# Editing a nanobody against a Stenotrophomonas DUF4189 protein

The target is a DUF4189 domain-containing protein from Stenotrophomonas.

Target sequence: MRNWTLLLGLFVLPAVAFAEGNCPPGFYPIGGQGVQGCASIPGAAASVPPSQAPRQAPKGEWEKRWGAIAEGAVSSQGGSKPTGTAVSQRTESLARSVALDACRRAGGGNCRIAISYYNQCVAMADPVGALNPGAITVSWRAETADLAKRNALRECRGDRNQSCEVVYSACSLPEFRAY

Starting nanobody, numbered sequentially along the chain: EVQLLESGGGLVQAGDSLRLSCAASGRTSSLNLMGWFRQAPGKEREFVAAIPWYGDDTYYADSVKGRFTISRDNAKNTVYLQMNSLKPEDTAIYYCAASRVFSELYYDEPEEYNYWGQGTQVTVSS

Co-folded model of the target and the binder:
Amino acid sequence: MRNWTLLLGLFVLPAVAFAEGNCPPGFYPIGGQGVQGCASIPGAAASVPPSQAPRQAPKGEWEKRWGAIAEGAVSSQGGSKPTGTAVSQRTESLARSVALDACRRAGGGNCRIAISYYNQCVAMADPVGALNPGAITVSWRAETADLAKRNALRECRGDRNQSCEVVYSACSLPEFRAY
Amino acid sequence: EVQLLESGGGLVQAGDSLRLSCAASGRTSSLNLMGWFRQAPGKEREFVAAIPWYGDDTYYADSVKGRFTISRDNAKNTVYLQMNSLKPEDTAIYYCAASRVFSELYYDEPEEYNYWGQGTQVTVSS
Repeated sequence: MRNWTLLLGLFVLPAVAFAEGNCPPGFYPIGGQGVQGCASIPGAAASVPPSQAPRQAPKGEWEKRWGAIAEGAVSSQGGSKPTGTAVSQRTESLARSVALDACRRAGGGNCRIAISYYNQCVAMADPVGALNPGAITVSWRAETADLAKRNALRECRGDRNQSCEVVYSACSLPEFRAY
Repeated sequence: EVQLLESGGGLVQAGDSLRLSCAASGRTSSLNLMGWFRQAPGKEREFVAAIPWYGDDTYYADSVKGRFTISRDNAKNTVYLQMNSLKPEDTAIYYCAASRVFSELYYDEPEEYNYWGQGTQVTVSS
């Protein structure tokens, strides 16, 4: 009976994803309007292959990207719903101003920010067909476009099963900036 | 539901003019932006021109600026593309598109548009 020697190669784990904005490694902060959460970095779990980067990961940081939706007053002349959007802006204030300007250029009066968000996706659902009392357009932000769409539809349908349609979706995902 | 119907395409010679029309029908009260896109054989769909439902601004791809003019008639729910000084490179299927929202930065992206017409063929021969 021969002794078997365990060849314990010290495997250095792949570079630990650095925590960003109080999120666990492999996640980045998401939020807006004073709310914060964490979303997974796309492809982080799939980066197992031996195609490791150079001896150390490129230095840099994830920069926030902001989006916003602005809505104006419903025009009595033709029933327009003036709506301006902004995607992938460097600051919240720029995203808000771009969306508000677009809302005004779409003919909006008294344009206001309906939603602002960073490092995530948004969807907007309109009630369509026969409208229940209190049926309204819903905006919803989530970590993926599909999740934002599903939640916007569910909220728009409400308890009365209002018929609804997703009419806008976008993502403002963070951008990596190398040093 | 919004429906878009293009008309006015055809076969013309280089240097000629054409005017495309796009009639919108159905639930048009929510529209914020109208646009024209085109797709040549074997190429991706590209932006041509856009006009907000209200306001004075118009937007053009660099390749058509000065030759094409987008306009609208709100009473008819119709958008027009006047195409002057046509070139063989303008040969494509032209699509009318409409958006529920307006993005001043991304009005030239097809993904920003909710509704599409079936397209009308424009062929410019030498």

All structures and binding effects here are model predictions, and experiments might show something different.

## 1. L105E

The first round tries L105E, and predicted binding drops sharply relative to the starting design. Leu105, in the binder's CDR3 loop, only brushes target Gln89, and the glutamate variant cannot be placed reliably on the target. So faint a contact does not explain the loss, though added negative charge may be unwelcome in this version of the loop. The starting design is kept.

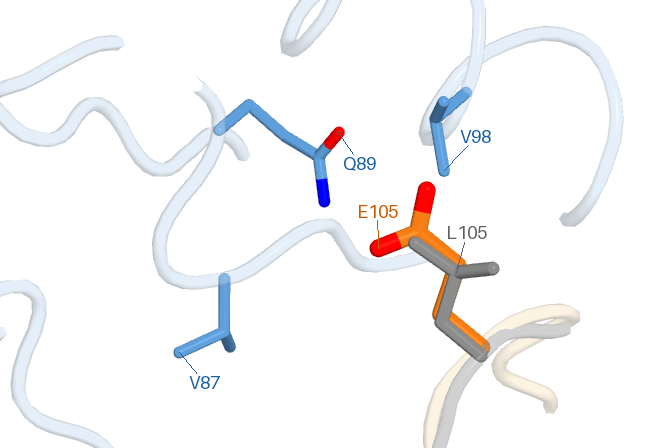
L105E laid onto the starting pose near target Val87, Gln89 and Val98, with the old side chain gray, the new one orange and target residues blue. Throughout, dashed lines are the polar contacts of just the one model drawn; the text follows the consensus of the predictions, so the two can differ.

## 2. R100K

For R100K, the prediction is a large loss of affinity. Arg100 of CDR3 forms a salt bridge with target Asp126, hydrogen-bonds to Thr83 and rests against Met124 and Val167. With lysine, no dependable pose emerges. Charge alone is apparently insufficient, perhaps because lysine lacks arginine's flat guanidinium group and its spread of hydrogen-bond donors. Arg100 stays.

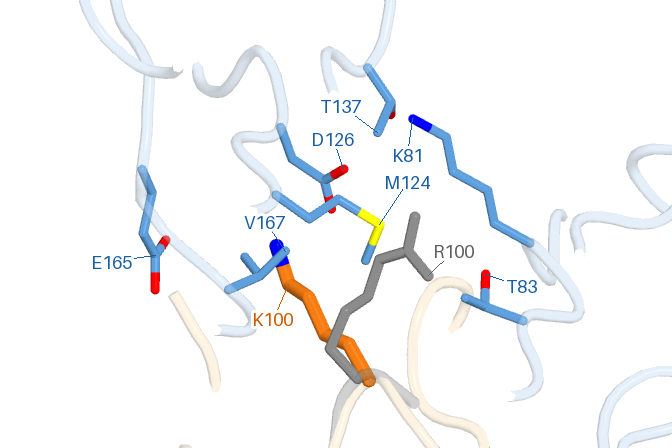
R100K overlaid on the starting pose, among target residues including Thr83, Met124, Asp126 and Val167.

## 3. L105D/N114Q

The L105D/N114Q variant's engagement with the target is expected to fade greatly. Both edits lie in CDR3, where Leu105 grazes target Gln89, while Asn114 leans on target Val167 and hydrogen-bonds to its backbone. The variant's placement is uncertain, and this round alone cannot divide the loss between the edits. Neither is kept.

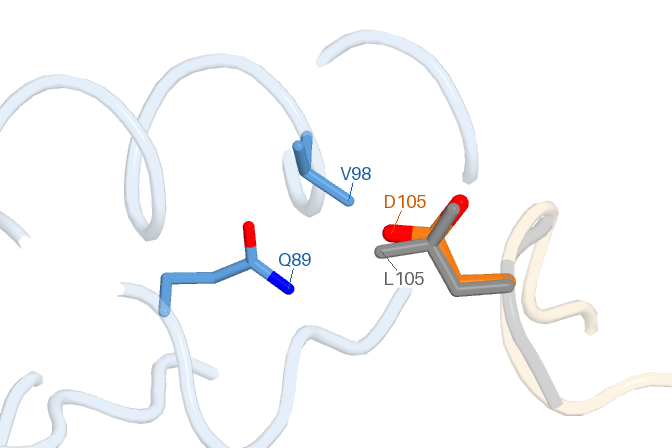
L105D overlaid on the starting pose, near target Gln89 and Val98.

## 4. N114Q

In modelled binding, the N114Q variant is impaired. Glutamine keeps the amide of binder Asn114 but extends it by a carbon, which may spoil the hydrogen bond to the backbone of target Val167; no reliable pose is available to confirm this. The loss is smaller than in round 3, suggesting that L105D also did harm there. Asn114 remains.

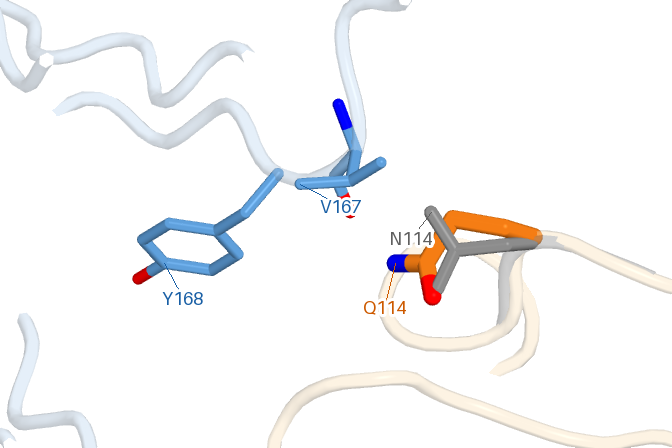
N114Q overlaid on the starting pose, beside target Val167 and Tyr168.

## 5. R27S/Y115F

The computed outcome of R27S/Y115F is a large loss of binding. Both original residues reach target Glu165, Arg27 of CDR1 through a salt bridge and Tyr115 of CDR3 through a hydrogen bond. The edits remove the charge and the hydroxyl, and the variant finds no clear pose. Depriving the carboxylate of these partners is a plausible cause, although neither edit is isolated. Both are discarded.

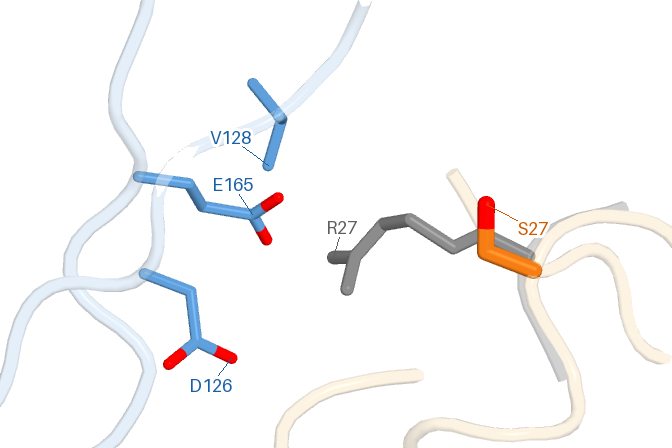
R27S overlaid on the starting pose, near target Asp126, Val128 and Glu165.

## 6. D57A

With D57A, binding drops steeply, according to the model. Asp57 of CDR2 makes a salt bridge with Arg105 on a target helix. Alanine cannot pair with that charge, and the variant's position becomes uncertain, suggesting that the bridge helps anchor CDR2. Asp57 is retained.

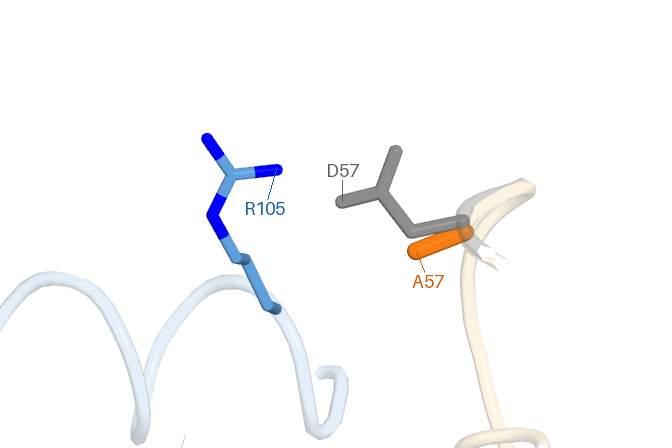
D57A overlaid on the starting pose, beside target Arg105.

## 7. E104A

For E104A, the prediction is a gain of affinity. Glu104 of CDR3 lies against target Arg105 and forms a salt bridge with it, whereas alanine only skims target Thr85 and Ala102. These contacts do not readily explain a gain. Since binder Asp57 already pairs with that arginine, another carboxylate may cost more in desolvation and repulsion than it returns. The variant becomes the best design so far.

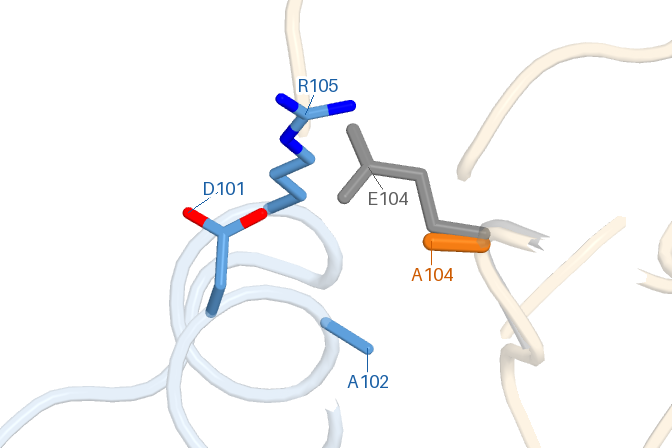
E104A with target Asp101, Ala102 and Arg105.

## 8. P52S/E109S

The P52S/E109S variant's engagement with the target is predicted to intensify. In CDR2, Pro52 scarcely meets target Arg105, while serine, which can donate a hydrogen bond, binds its backbone. Position 109 in CDR3 has no lasting target contact before or after.

CDR1 adjusts too: Asn32 gains a hydrogen bond to the backbone of target Lys81 and contact with Ala106, while binder Ser29 shifts its hydrogen bonding from the backbone of target Ser80 to that of Gly79. Ser52 offers a visible explanation, but removing the charge at 109 may also matter. Both edits join E104A in the best design so far.

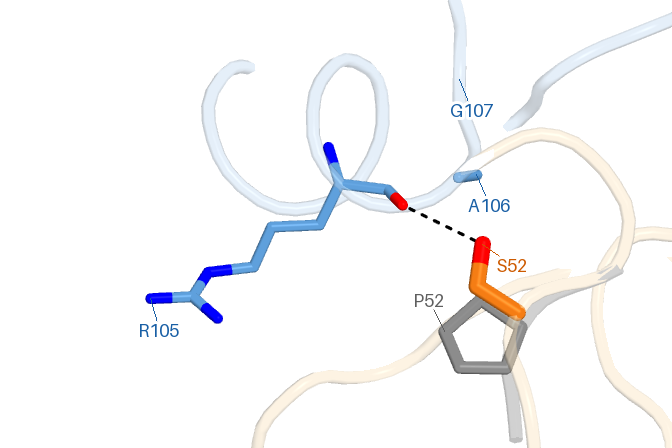
P52S with target Arg105, Ala106 and Gly107.

## 9. R100N

In modelled binding, the R100N variant is severely impaired. Binder Arg100 retains its earlier partners and now also lies along target Lys81, hydrogen-bonding to its backbone despite their like charges. Asparagine gives no trustworthy pose. Short and neutral, it probably cannot span this site, and it cannot form the salt bridge to target Asp126. Arginine stays.

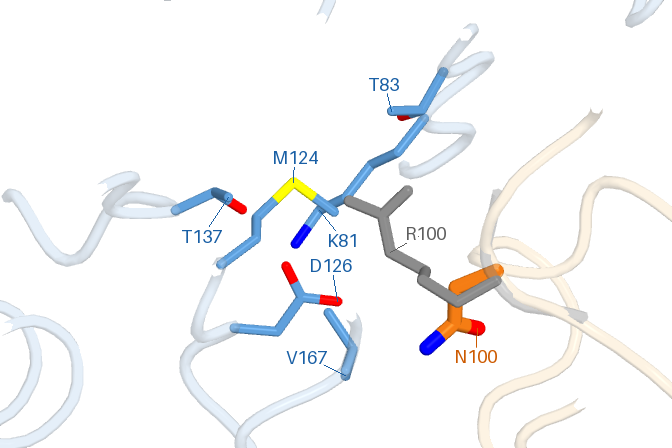
R100N overlaid on the earlier pose, among target residues including Lys81, Thr83, Met124 and Asp126.

## 10. G55A

The predicted outcome of G55A is a loss of binding. At this CDR2 position, glycine and alanine alike make only glancing contact with target Arg105, Ala106 and Gly107. Elsewhere, binder Ser29 loses its hydrogen bond to target Gly79, and binder Arg100 its packing against target Lys81. The loop may need glycine's backbone freedom to seat the binder well. Gly55 is kept.

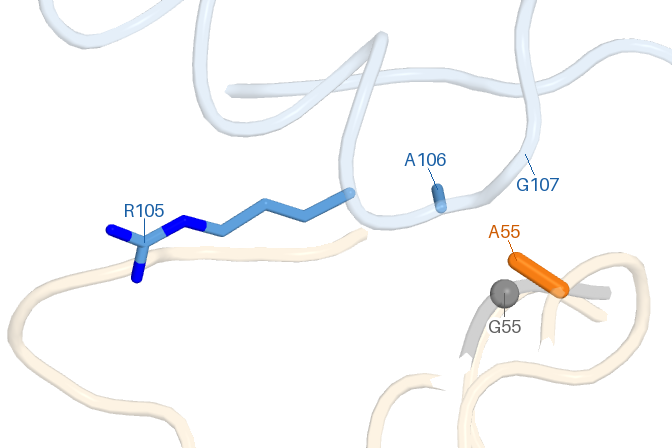
G55A with target Arg105, Ala106 and Gly107.

## 11. Y59P

This round tries Y59P, and computed binding drops. Tyr59 of CDR2 lightly touches target Arg105; proline has no stable contact. Binder Ser29 switches back from target Gly79 to Ser80, while binder Asn32 and Tyr54 lose their packing against target Ala106 and Gln77, respectively. These scattered changes suggest that proline's constrained backbone disturbs the neighbouring loops. The edit is dropped.

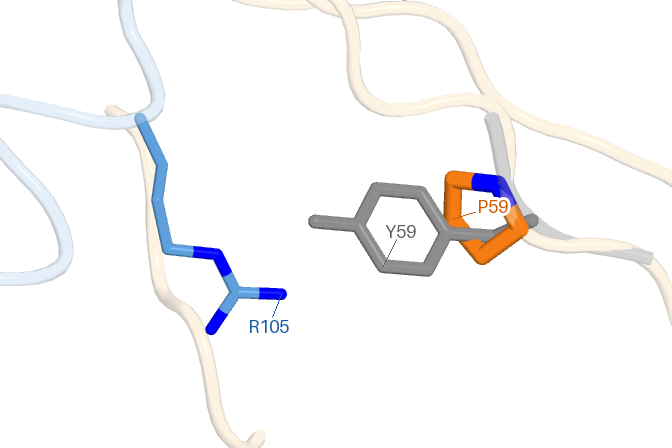
Y59P with target Arg105.

## 12. N114D

For N114D, the prediction is a large loss of affinity. Aspartate matches binder Asn114 in size but cannot donate a hydrogen bond to the backbone of target Val167, and the variant has no settled pose. Taken with N114Q, this suggests that the site needs both a neutral amide and a short reach. Asn114 stays.

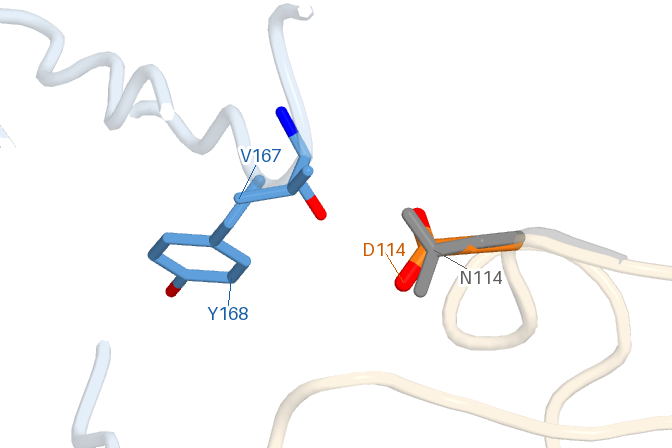
N114D overlaid on the earlier pose, beside target Val167 and Tyr168.

## 13. Y59I/R100G

The Y59I/R100G variant's engagement with the target is expected to fade markedly. Binder Ile59 brushes target Arg105 much as tyrosine does, but Gly100 gives up the arginine's network for faint contact with target Thr83 and Val167. Binder Ser29 and Phe102 lose hydrogen bonds to target Gly79 and Thr85, respectively, and binder Asn32 leaves target Ala106, although binder Asn114 gains packing against target Val167. Earlier results at position 100 make R100G the likelier cause, without clearing Y59I. Neither is kept.

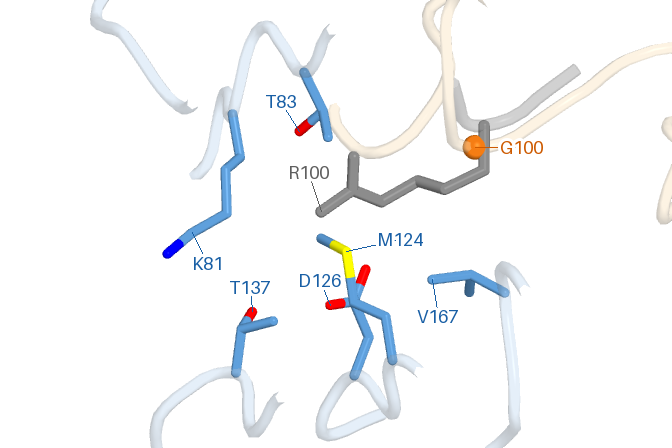
R100G among target residues including Thr83, Met124, Asp126 and Val167.

## 14. L105E

In modelled binding, the L105E variant of the best design so far is improved. Binder Leu105 grazes target Gln89, and glutamate adds only a light touch on Val87, too little to explain the gain.

The same edit is strongly unfavourable in round 1, so its effect depends on the intervening P52S/E104A/E109S. With Glu104 and Glu109 gone, CDR3 may now accommodate a carboxylate without crowding negative charges together. L105E is carried forward.

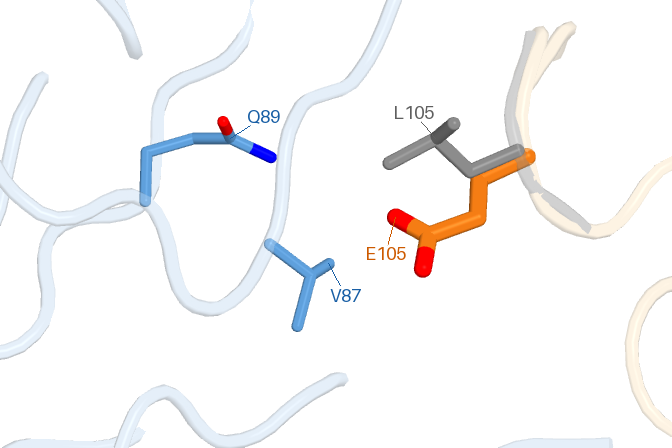
L105E with target Val87 and Gln89.

## 15. E112Q

The outcome of E112Q is no real change in predicted binding. Glu112 of CDR3 forms a salt bridge with target Arg2, whereas glutamine keeps no persistent contact. A bridge to a loop at the very start of the target chain may be too mobile or exposed to contribute much. Glu112 is retained.

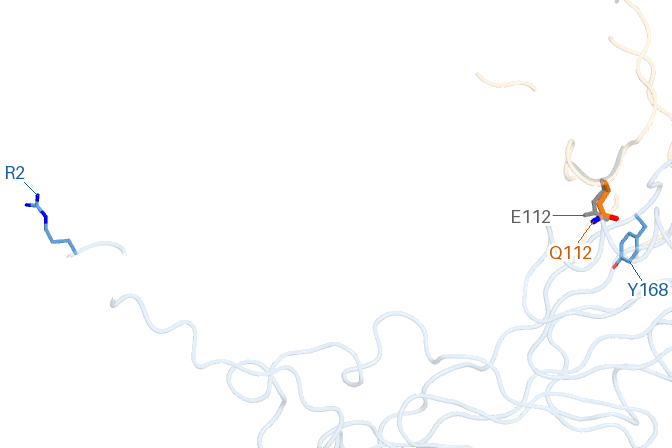
E112Q with target Arg2 and Tyr168.

## 16. V101T

With V101T, binding falls sharply, according to the model. Val101 of CDR3 nestles against target Thr83, Thr85 and Tyr168, all on strands. Threonine has nearly the same shape but swaps a methyl for a hydroxyl, and the variant cannot be positioned with confidence. The site probably buries that hydroxyl without offering it a partner. Val101 stays.

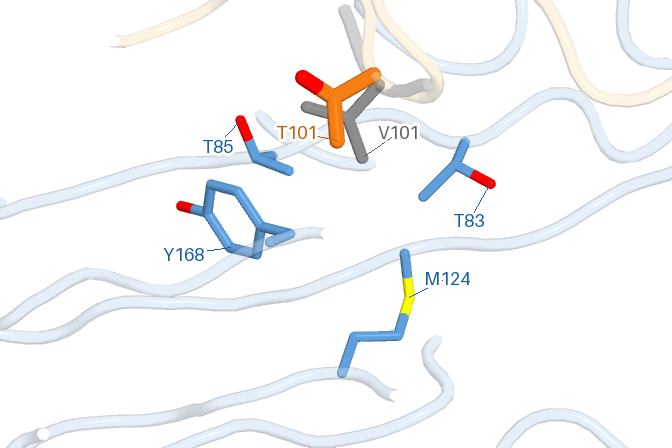
V101T overlaid on the earlier pose, among target Thr83, Thr85, Met124 and Tyr168.

## What this target wants from a binder

The best design overall carries P52S/E104A/L105E/E109S. It is predicted to bind far better than the starting nanobody, with a confidently modelled interface.

Final sequence: EVQLLESGGGLVQAGDSLRLSCAASGRTSSLNLMGWFRQAPGKEREFVAAISWYGDDTYYADSVKGRFTISRDNAKNTVYLQMNSLKPEDTAIYYCAASRVFSAEYYDSPEEYNYWGQGTQVTVSS

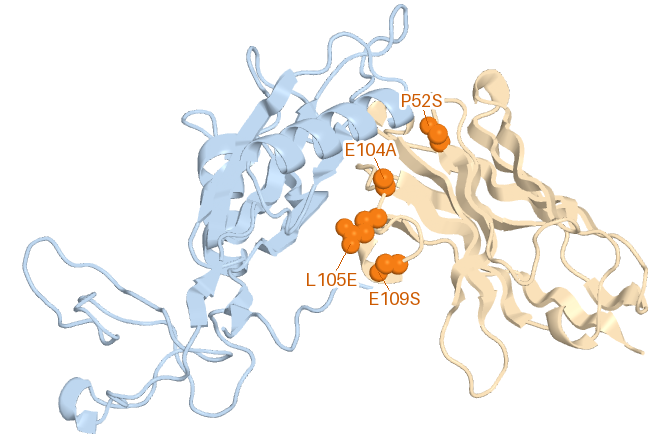
The final complex, with the target pale blue, the binder pale orange and side chains that differ from the start as orange spheres.

The predictions favour a CDR3 that fits closely against the target's strands. It needs arginine at 100 to reach target Asp126 and Thr83, nonpolar valine at 101, and asparagine at 114 for the backbone of target Val167. Binder Phe102, never edited, pairs its backbone with target Thr83 and Thr85 while resting against the helix.

Around this core, the predictions favour an acidic binder residue, Asp57, opposite target Arg105, and binder Arg27 and Tyr115, tested only together, opposite target Glu165. They also favour small, neutral alanine at 104, serines at 52 and 109 as a pair, and glutamate at 105 once those edits are present.

They disfavour replacing Arg100, making 101 polar, lengthening or charging 114, stripping target Arg105 or Glu165 of polar partners, and restricting CDR2 with alanine at 55 or proline at 59. A salt bridge alone is a poor guide to predicted affinity: the binder's Asp57 appears essential, its Glu112 dispensable, and its Glu104 better replaced.